# Side-chain swaps in a nanobody against a YCII-related protein

The target was a bacterial YCII-related domain-containing protein.

Target sequence: MIKYLVLAMRTPAWSDAAIEPHRQWLAAVREAGQLDCTGRFPDGSGGAYVVLAENLDAARELVFTDPIHTSGASDLTIYEWEITG

Starting nanobody, numbered sequentially along the chain: QLQLVESGGGLVQAGGSLRLSCTASGRTDAMGWFRQGPGKEREFVALILSRSGTTYYADSVKGRFTISRDNAKNTLYLQMNSLKSEDTAVYYCAAYRRSPDGEKYYDYWGKGTRVTVSS

This is the structural model for those sequences.
């Protein structure tokens, strides 16, 4: 499994209604063993999380179902991420 | 426009079982179930990815609910066992289809089917 850093940056269409579905989705991904960590940016611009997947296409297949993205509340950017520290 | 039709909701006694169905009018890249209980916000229940078949569950339903899909019928199922009063909700089928440029999913929603669990 490869680590993928997901940046979830808020759009002008942000709504707090996306938060709880997003948290529940993250918990389900964690329970499946595919969530490494999560975090938020304190300035309110967005957050990031790290998922485990076989390749980039598999990461996208999962991550594009995130309610924070499908609601339009955030745009996602995905990077393959090699841990060096 | 992808259309989703749910069925299988009803009244059931605590400890009982119920199976929900959702038929999609075309192909999907993922499908899932959400629910909204009385006075609550909509919450995630389960997800299945169409290509890999990988499944994901909310903590509150893991071990009791099973999501599955019949590809030949374009039909999503939710088998709900060991039902509890807190499972009372309107259950919504969701489906996801990748955009033409491949950069996001469009989401599609059914109208919902009501499940009431009596004690």

All structures were computed, and each outcome came from comparing predicted interfaces rather than from measurement.

## Variant 1: L49D + Y105F

Introduced into the binder, L49D + Y105F gave a severely compromised predicted affinity, so the starting design remained the baseline. Binder L49 had packed against target E61 and L62, while binder Y105 had hydrogen-bonded to the backbone of target E61 and rested on F64 and T65. The variant could not be placed reliably. A carboxylate beside E61 and the loss of the tyrosine hydroxyl were both plausible causes.

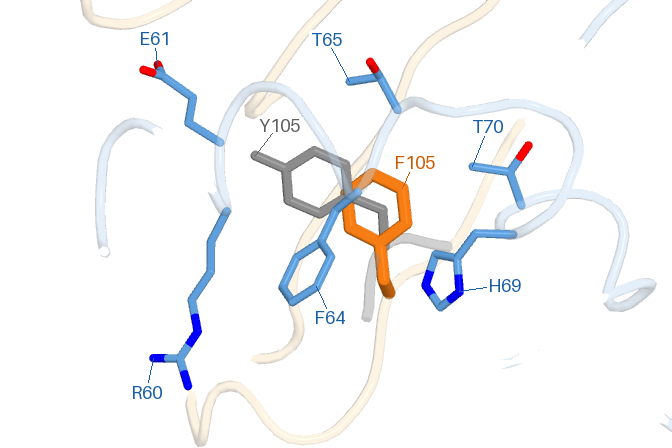
Y105F laid onto the baseline pose, with the old side chain gray, the new one orange and target residues, including E61, F64 and T65, blue. Here and below, any dashes link polar atoms that lie close in one sampled model; the description keeps to bonds found in a majority of the models.

## Variant 2: Y96L + E103T

In silico, the affinity of Y96L + E103T declined steeply relative to the baseline. Binder Y96 had lain against target T65 and T70, whereas binder E103 had only grazed target F64 and H69. No dependable binding mode emerged. The lost ring was the likelier culprit, since leucine offers less reach and no flat face.

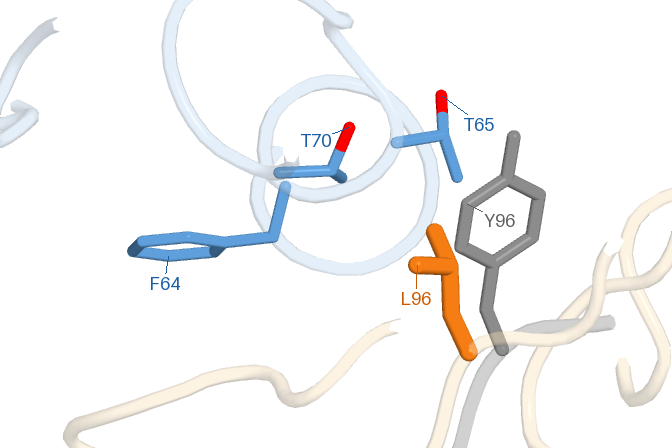
Y96L beside target F64, T65 and T70.

## Variant 3: S52T + Y56W

With S52T + Y56W, predicted recognition of the target was much poorer. The backbone of binder S52 had hydrogen-bonded to target E61. Binder Y56 had nestled among target A28, V29, A32, Q34 and L62, with a hydrogen bond to Q34. The new complex was too uncertain to read, but tryptophan may have been too bulky for that niche.

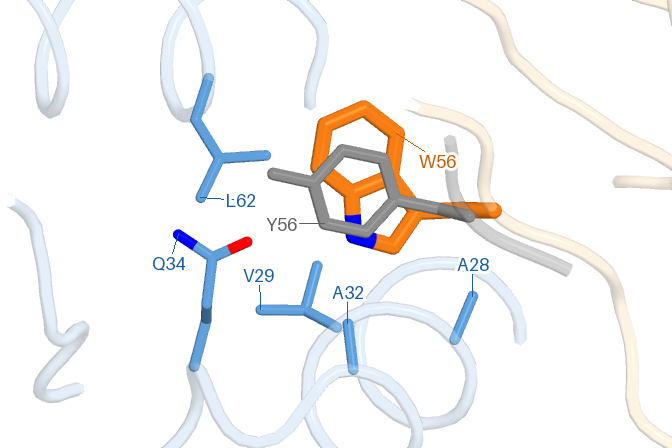
Y56W among target A28, V29, A32, Q34 and L62.

## Variant 4: D107V

The model reported improved binding for D107V, which became the baseline. Binder position 107 packed against target T70 both before and after. Valine may have suited the threonine's methyl group better than a charged side chain did, although the contacts themselves did not explain the gain.

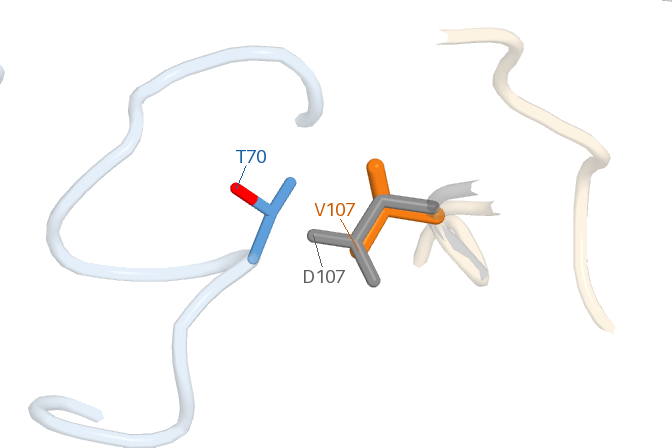
D107V next to target T70.

## Variant 5: L49D + S52T

Bringing L49D + S52T into the binder badly compromised its computed affinity. Binder L49 had leaned on target E61 and L62, while binder S52 only brushed E61 in this baseline. The variant found no convincing placement. Neither swap was tested alone, but replacing a hydrophobic contact with an acid next to a glutamate seemed the greater liability.

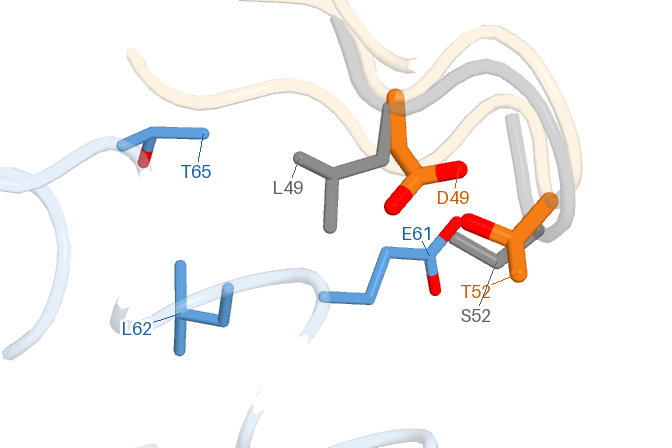
L49D + S52T laid onto the baseline pose near target E61, L62 and T65.

## Variant 6: L49V + K104F

The modelled affinity of L49V + K104F fell far below the baseline's. Binder V49 still met target E61 but no longer reached L62. Binder K104 had skimmed target F64 and H69, and phenylalanine skimmed only F64. This suggested that position 49 needed length as well as hydrophobicity, though K104F may have shared the blame.

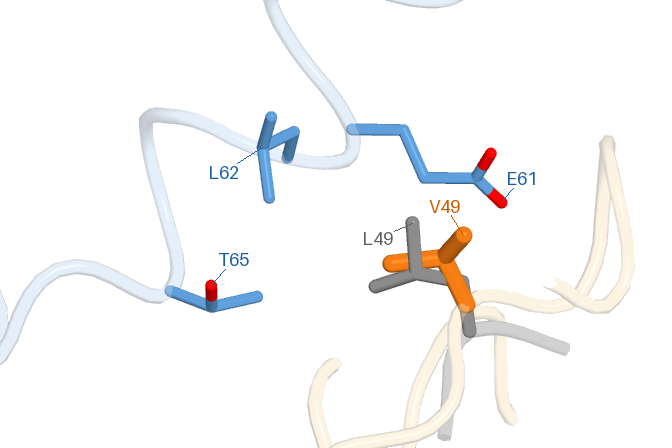
L49V facing target E61, L62 and T65.

## Variant 7: R98A + V107W

In the R98A + V107W variant, recognition was predicted to be far poorer. Binder R98 had sat near the like charge of target R60, and binder V107 against target T70. No trustworthy complex was obtained. Removing a repulsion would not usually hurt, so crowding by the large tryptophan was a reasonable suspicion.

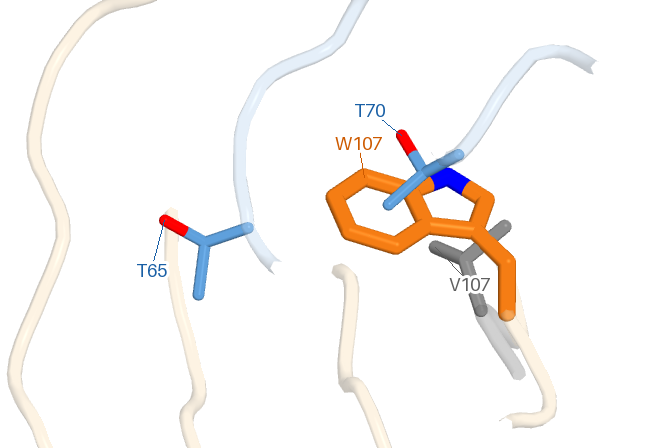
V107W laid onto the baseline pose beside target T65 and T70.

## Variant 8: G102W + Y105V

For G102W + Y105V, the model indicated essentially unaltered binding, and the baseline stayed. Binder G102 had scarcely met target F64, whereas tryptophan covered target R60, E61 and F64. Binder V105 gave up the tyrosine's hydrogen bond to the target E61 backbone and its contact with T65, lying instead against F64, H69 and T70.

Elsewhere, binder S52 gained a hydrogen bond to target E61, while binder F34 and F44 lost contact with target P67 and W25, respectively. Gains and losses apparently cancelled.

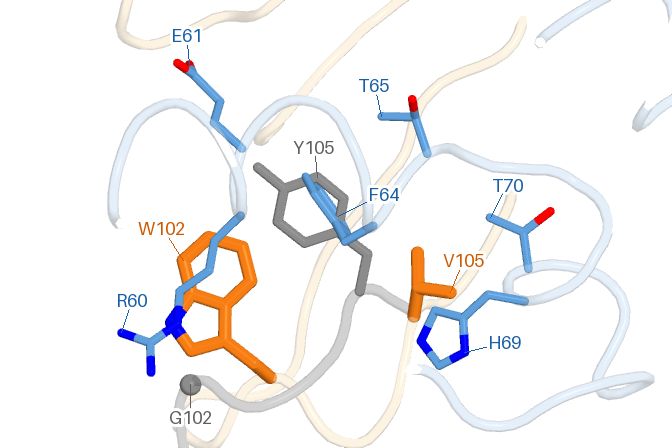
G102W + Y105V with target R60, E61, F64, T65, H69 and T70.

## Variant 9: D29K + Y56I

Once introduced, D29K + Y56I left the expected affinity heavily compromised. Binder position 29 stayed at the fringe of target E61 despite its reversed charge. Binder I56 kept target A28 and V29 but lost A32, L62 and Q34, hydrogen bond included. Binder F34 and F44 also lost packing, suggesting that an underfilled niche at 56 could unsettle other parts of the interface.

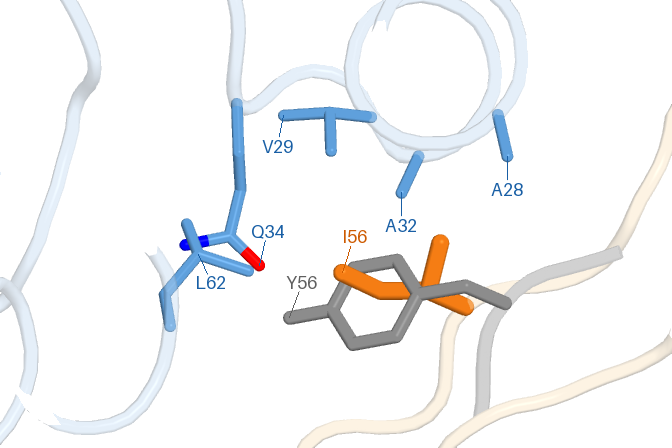
Y56I among target A28, V29, A32, Q34 and L62.

## Variant 10: T54N + R98Y

In silico, the affinity of T54N + R98Y improved over the baseline, and both swaps were carried forward. Binder position 54 only grazed target Q34 in either form. Binder Y98 removed the positive charge near target R60, hydrogen-bonded to the E61 backbone and packed against F64. Hydrogen bonds also appeared from binder S52 to target E61 and from the binder G102 backbone to target R60. The contacts pointed toward the tyrosine, but the paired swaps could not be credited separately.

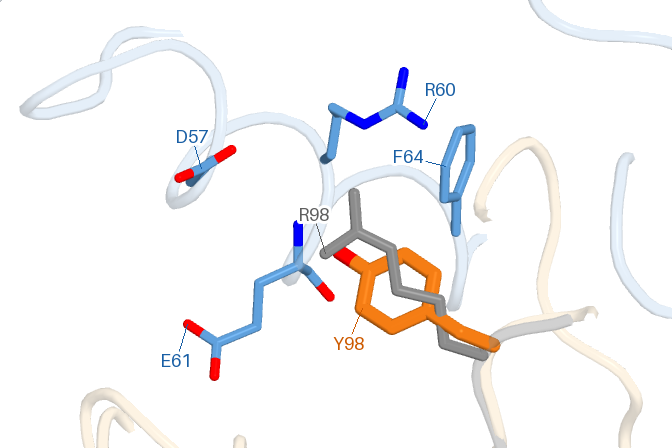
R98Y near target D57, R60, E61 and F64.

## Variant 11: D29N + P100E

With D29N + P100E, modelled recognition was intact but no better, so the baseline stood. Binder N29, like the aspartate, hardly touched target E61, and binder position 100 had no lasting contact before or after. The hydrogen bonds from binder S52 and G102 disappeared, which implied that they had contributed little.

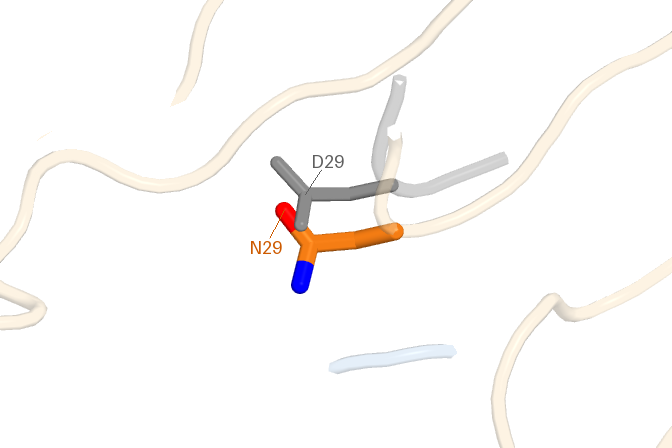
D29N, with no target residue close enough to be drawn.

## Variant 12: Y56L + Y96T

The prediction for Y56L + Y96T was greatly impaired binding. Binder L56 held only target A28 and V29, much as isoleucine had. Binder T96 lost the tyrosine's packing against target T65 and T70 and merely brushed F64. The backbone of binder F44 also lost its hydrogen bond to target Q24. New contacts elsewhere apparently could not make up for shrinking both aromatic side chains.

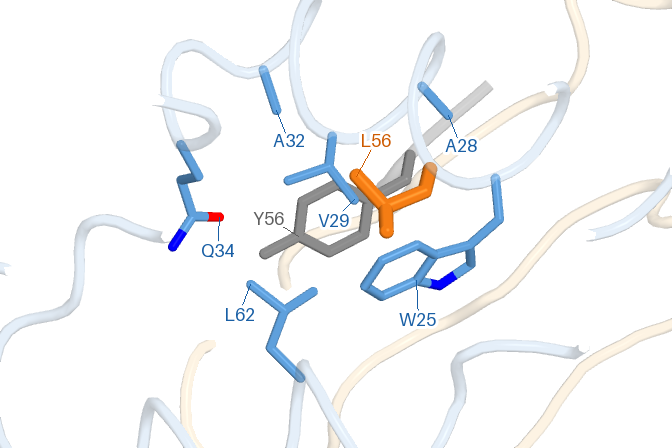
Y56L with target W25, A28, V29, A32, Q34 and L62.

## Variant 13: Y98G

Introduced alone, Y98G roughly conserved the predicted affinity, and the baseline kept its tyrosine. Glycine lost the hydrogen bond to the target E61 backbone and the packing against F64, while binder Y105 gained a backbone hydrogen bond to target H69. The ring thus seemed dispensable. The earlier gain might instead have come from removing the arginine, or from T54N.

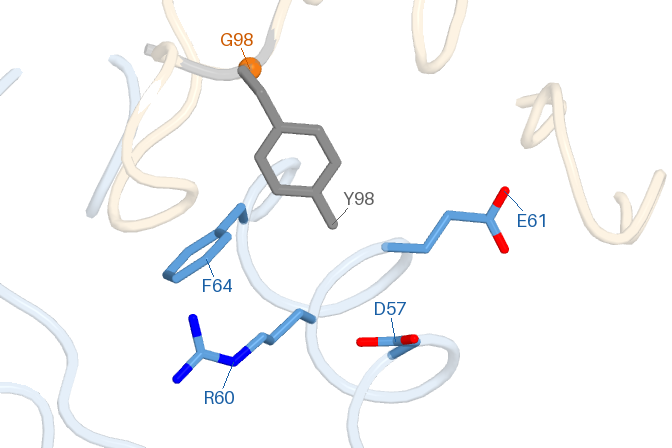
Y98G near target D57, R60, E61 and F64.

## Variant 14: D29Y + Y98R

The computed affinity of D29Y + Y98R rose above the baseline's, and this variant became the new baseline. Binder Y29 packed against target E61, which the aspartate had only skirted, while the restored binder R98 made just a glancing contact there. Binder L49 lost its packing with E61, binder R51 and S52 lost their backbone hydrogen bonds to it, and binder E41 reached target A17. Because position 98 shed contacts, the new ring at 29 was the likelier source of the gain.

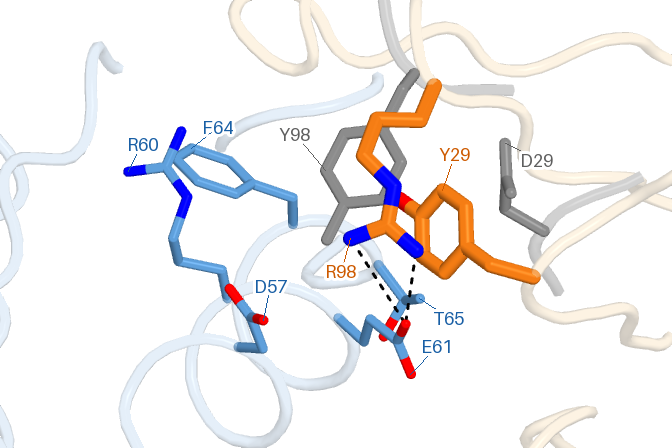
D29Y + Y98R with target D57, R60, E61, F64 and T65.

## Variant 15: Y29S

In the Y29S variant, predicted recognition was poorer. Serine hardly reached target E61, and binder R51 lost the salt bridge it had made with that residue in the baseline. Earlier contacts from binder L49, R51 and Y105 returned without compensating. This single swap supported a role for Y29, perhaps in covering the glutamate's aliphatic stem while R51 paired with its charge.

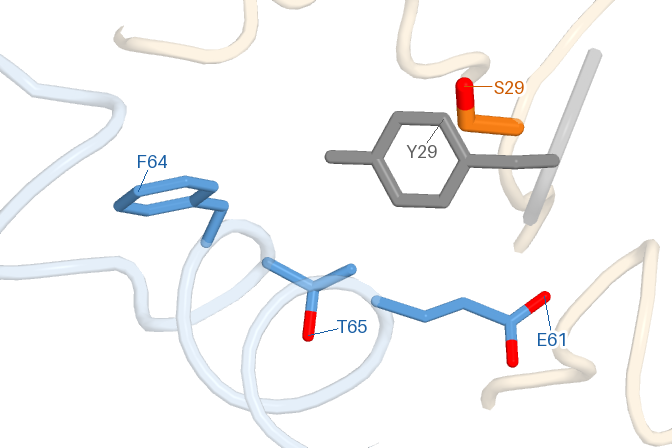
Y29S beside target E61, F64 and T65.

## Variant 16: V107D

Model output for V107D showed practically unaltered binding, and valine stayed in the baseline. Aspartate still rested on target T70, although binder E43 lost its hydrogen bond to target Q24 and binder L49 its contact with target L62. Undoing a once helpful swap had little effect, so valine's advantage seemed to depend on the surrounding sequence.

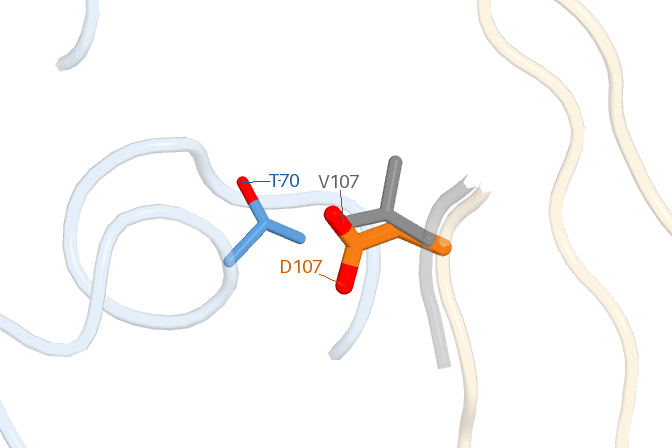
V107D next to target T70.

## Variant 17: L47Y + Y96S

Placed in the binder, L47Y + Y96S sharply compromised the modelled affinity. Binder L47 and Y96 had both pressed against target T65, with Y96 also covering T70. The variant had no reliable pose. Tyrosine at 47 may have crowded the target helix, and serine at 96 may have left a gap.

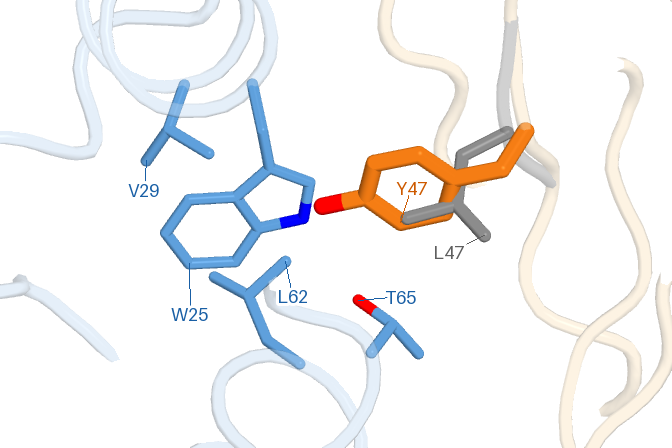
L47Y laid onto the baseline pose near target W25, V29, L62 and T65.

## Variant 18: Y29K + G102Y

In silico, the affinity of Y29K + G102Y declined relative to the baseline. Binder K29 made no persistent contact, and binder Y102 grazed target F64 where glycine had grazed R60. Binder K104 and Y105 gained packing, but the salt bridge between binder R51 and target E61 vanished again. At position 29, a complementary charge appeared to be no substitute for a ring lying against E61.

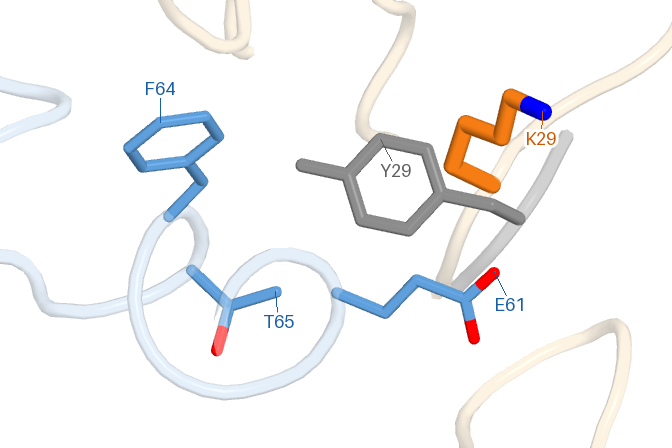
Y29K with target E61, F64 and T65.

## Variant 19: L47Y + Y96L

With L47Y + Y96L, computed recognition was far poorer, and the baseline was retained. Both original side chains had packed against target T65, and binder Y96 also against T70, but the new complex was too uncertain to interpret. A hydrophobic leucine at 96 did not rescue the pairing, and either swap could have been responsible.

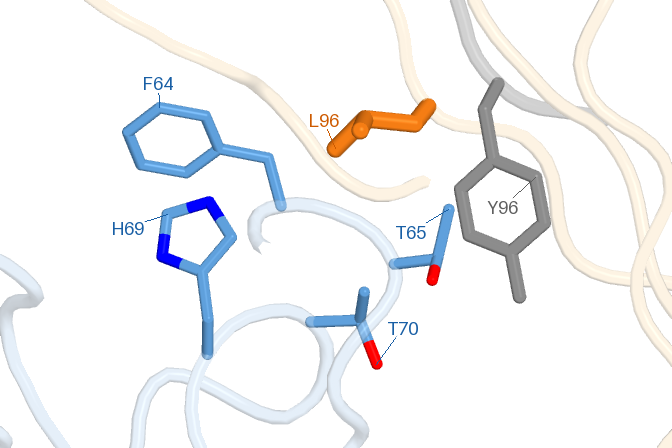
Y96L near target F64, T65, H69 and T70.

## The resulting design: D29Y + T54N + D107V

The best design was variant 14, predicted to bind far better than the start and modelled with a confident interface. It carried D29Y + T54N + D107V, with position 98 back to arginine.

Final sequence: QLQLVESGGGLVQAGGSLRLSCTASGRTYAMGWFRQGPGKEREFVALILSRSGNTYYADSVKGRFTISRDNAKNTLYLQMNSLKSEDTAVYYCAAYRRSPDGEKYYVYWGKGTRVTVSS

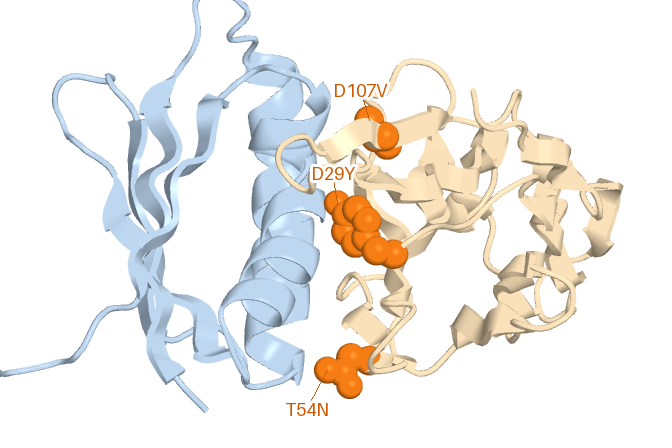
The whole final complex, with the target pale blue, the binder pale orange and the side chains from D29Y + T54N + D107V as orange spheres.

## What this target wanted from a binder

The predictions favored tyrosines and leucines fitted against the target's helices. These were binder Y56 in the niche of target A28, V29, A32, Q34 and L62, binder Y96 over target T65 and T70, and binder L47 and L49 against target T65 and L62, respectively. Every variant that altered one of them fared far worse, though each carried two swaps. Binder F34, E43, F44 and K62 also contacted the target but were never varied.

Around target E61, the models preferred a tyrosine at binder position 29, accompanied by a salt bridge from binder R51. Position 107 accepted valine or aspartate, with valine ahead in only one background. Positions 98 and 100 appeared tolerant, and Y105 could give way to valine when tryptophan was present at 102.

The predictions argued against serine or lysine at 29, an acid or a shorter side chain at 49, and non-aromatic replacements at 56 or 96. More tentatively, they also disfavored extra bulk at 47, 56 and 107.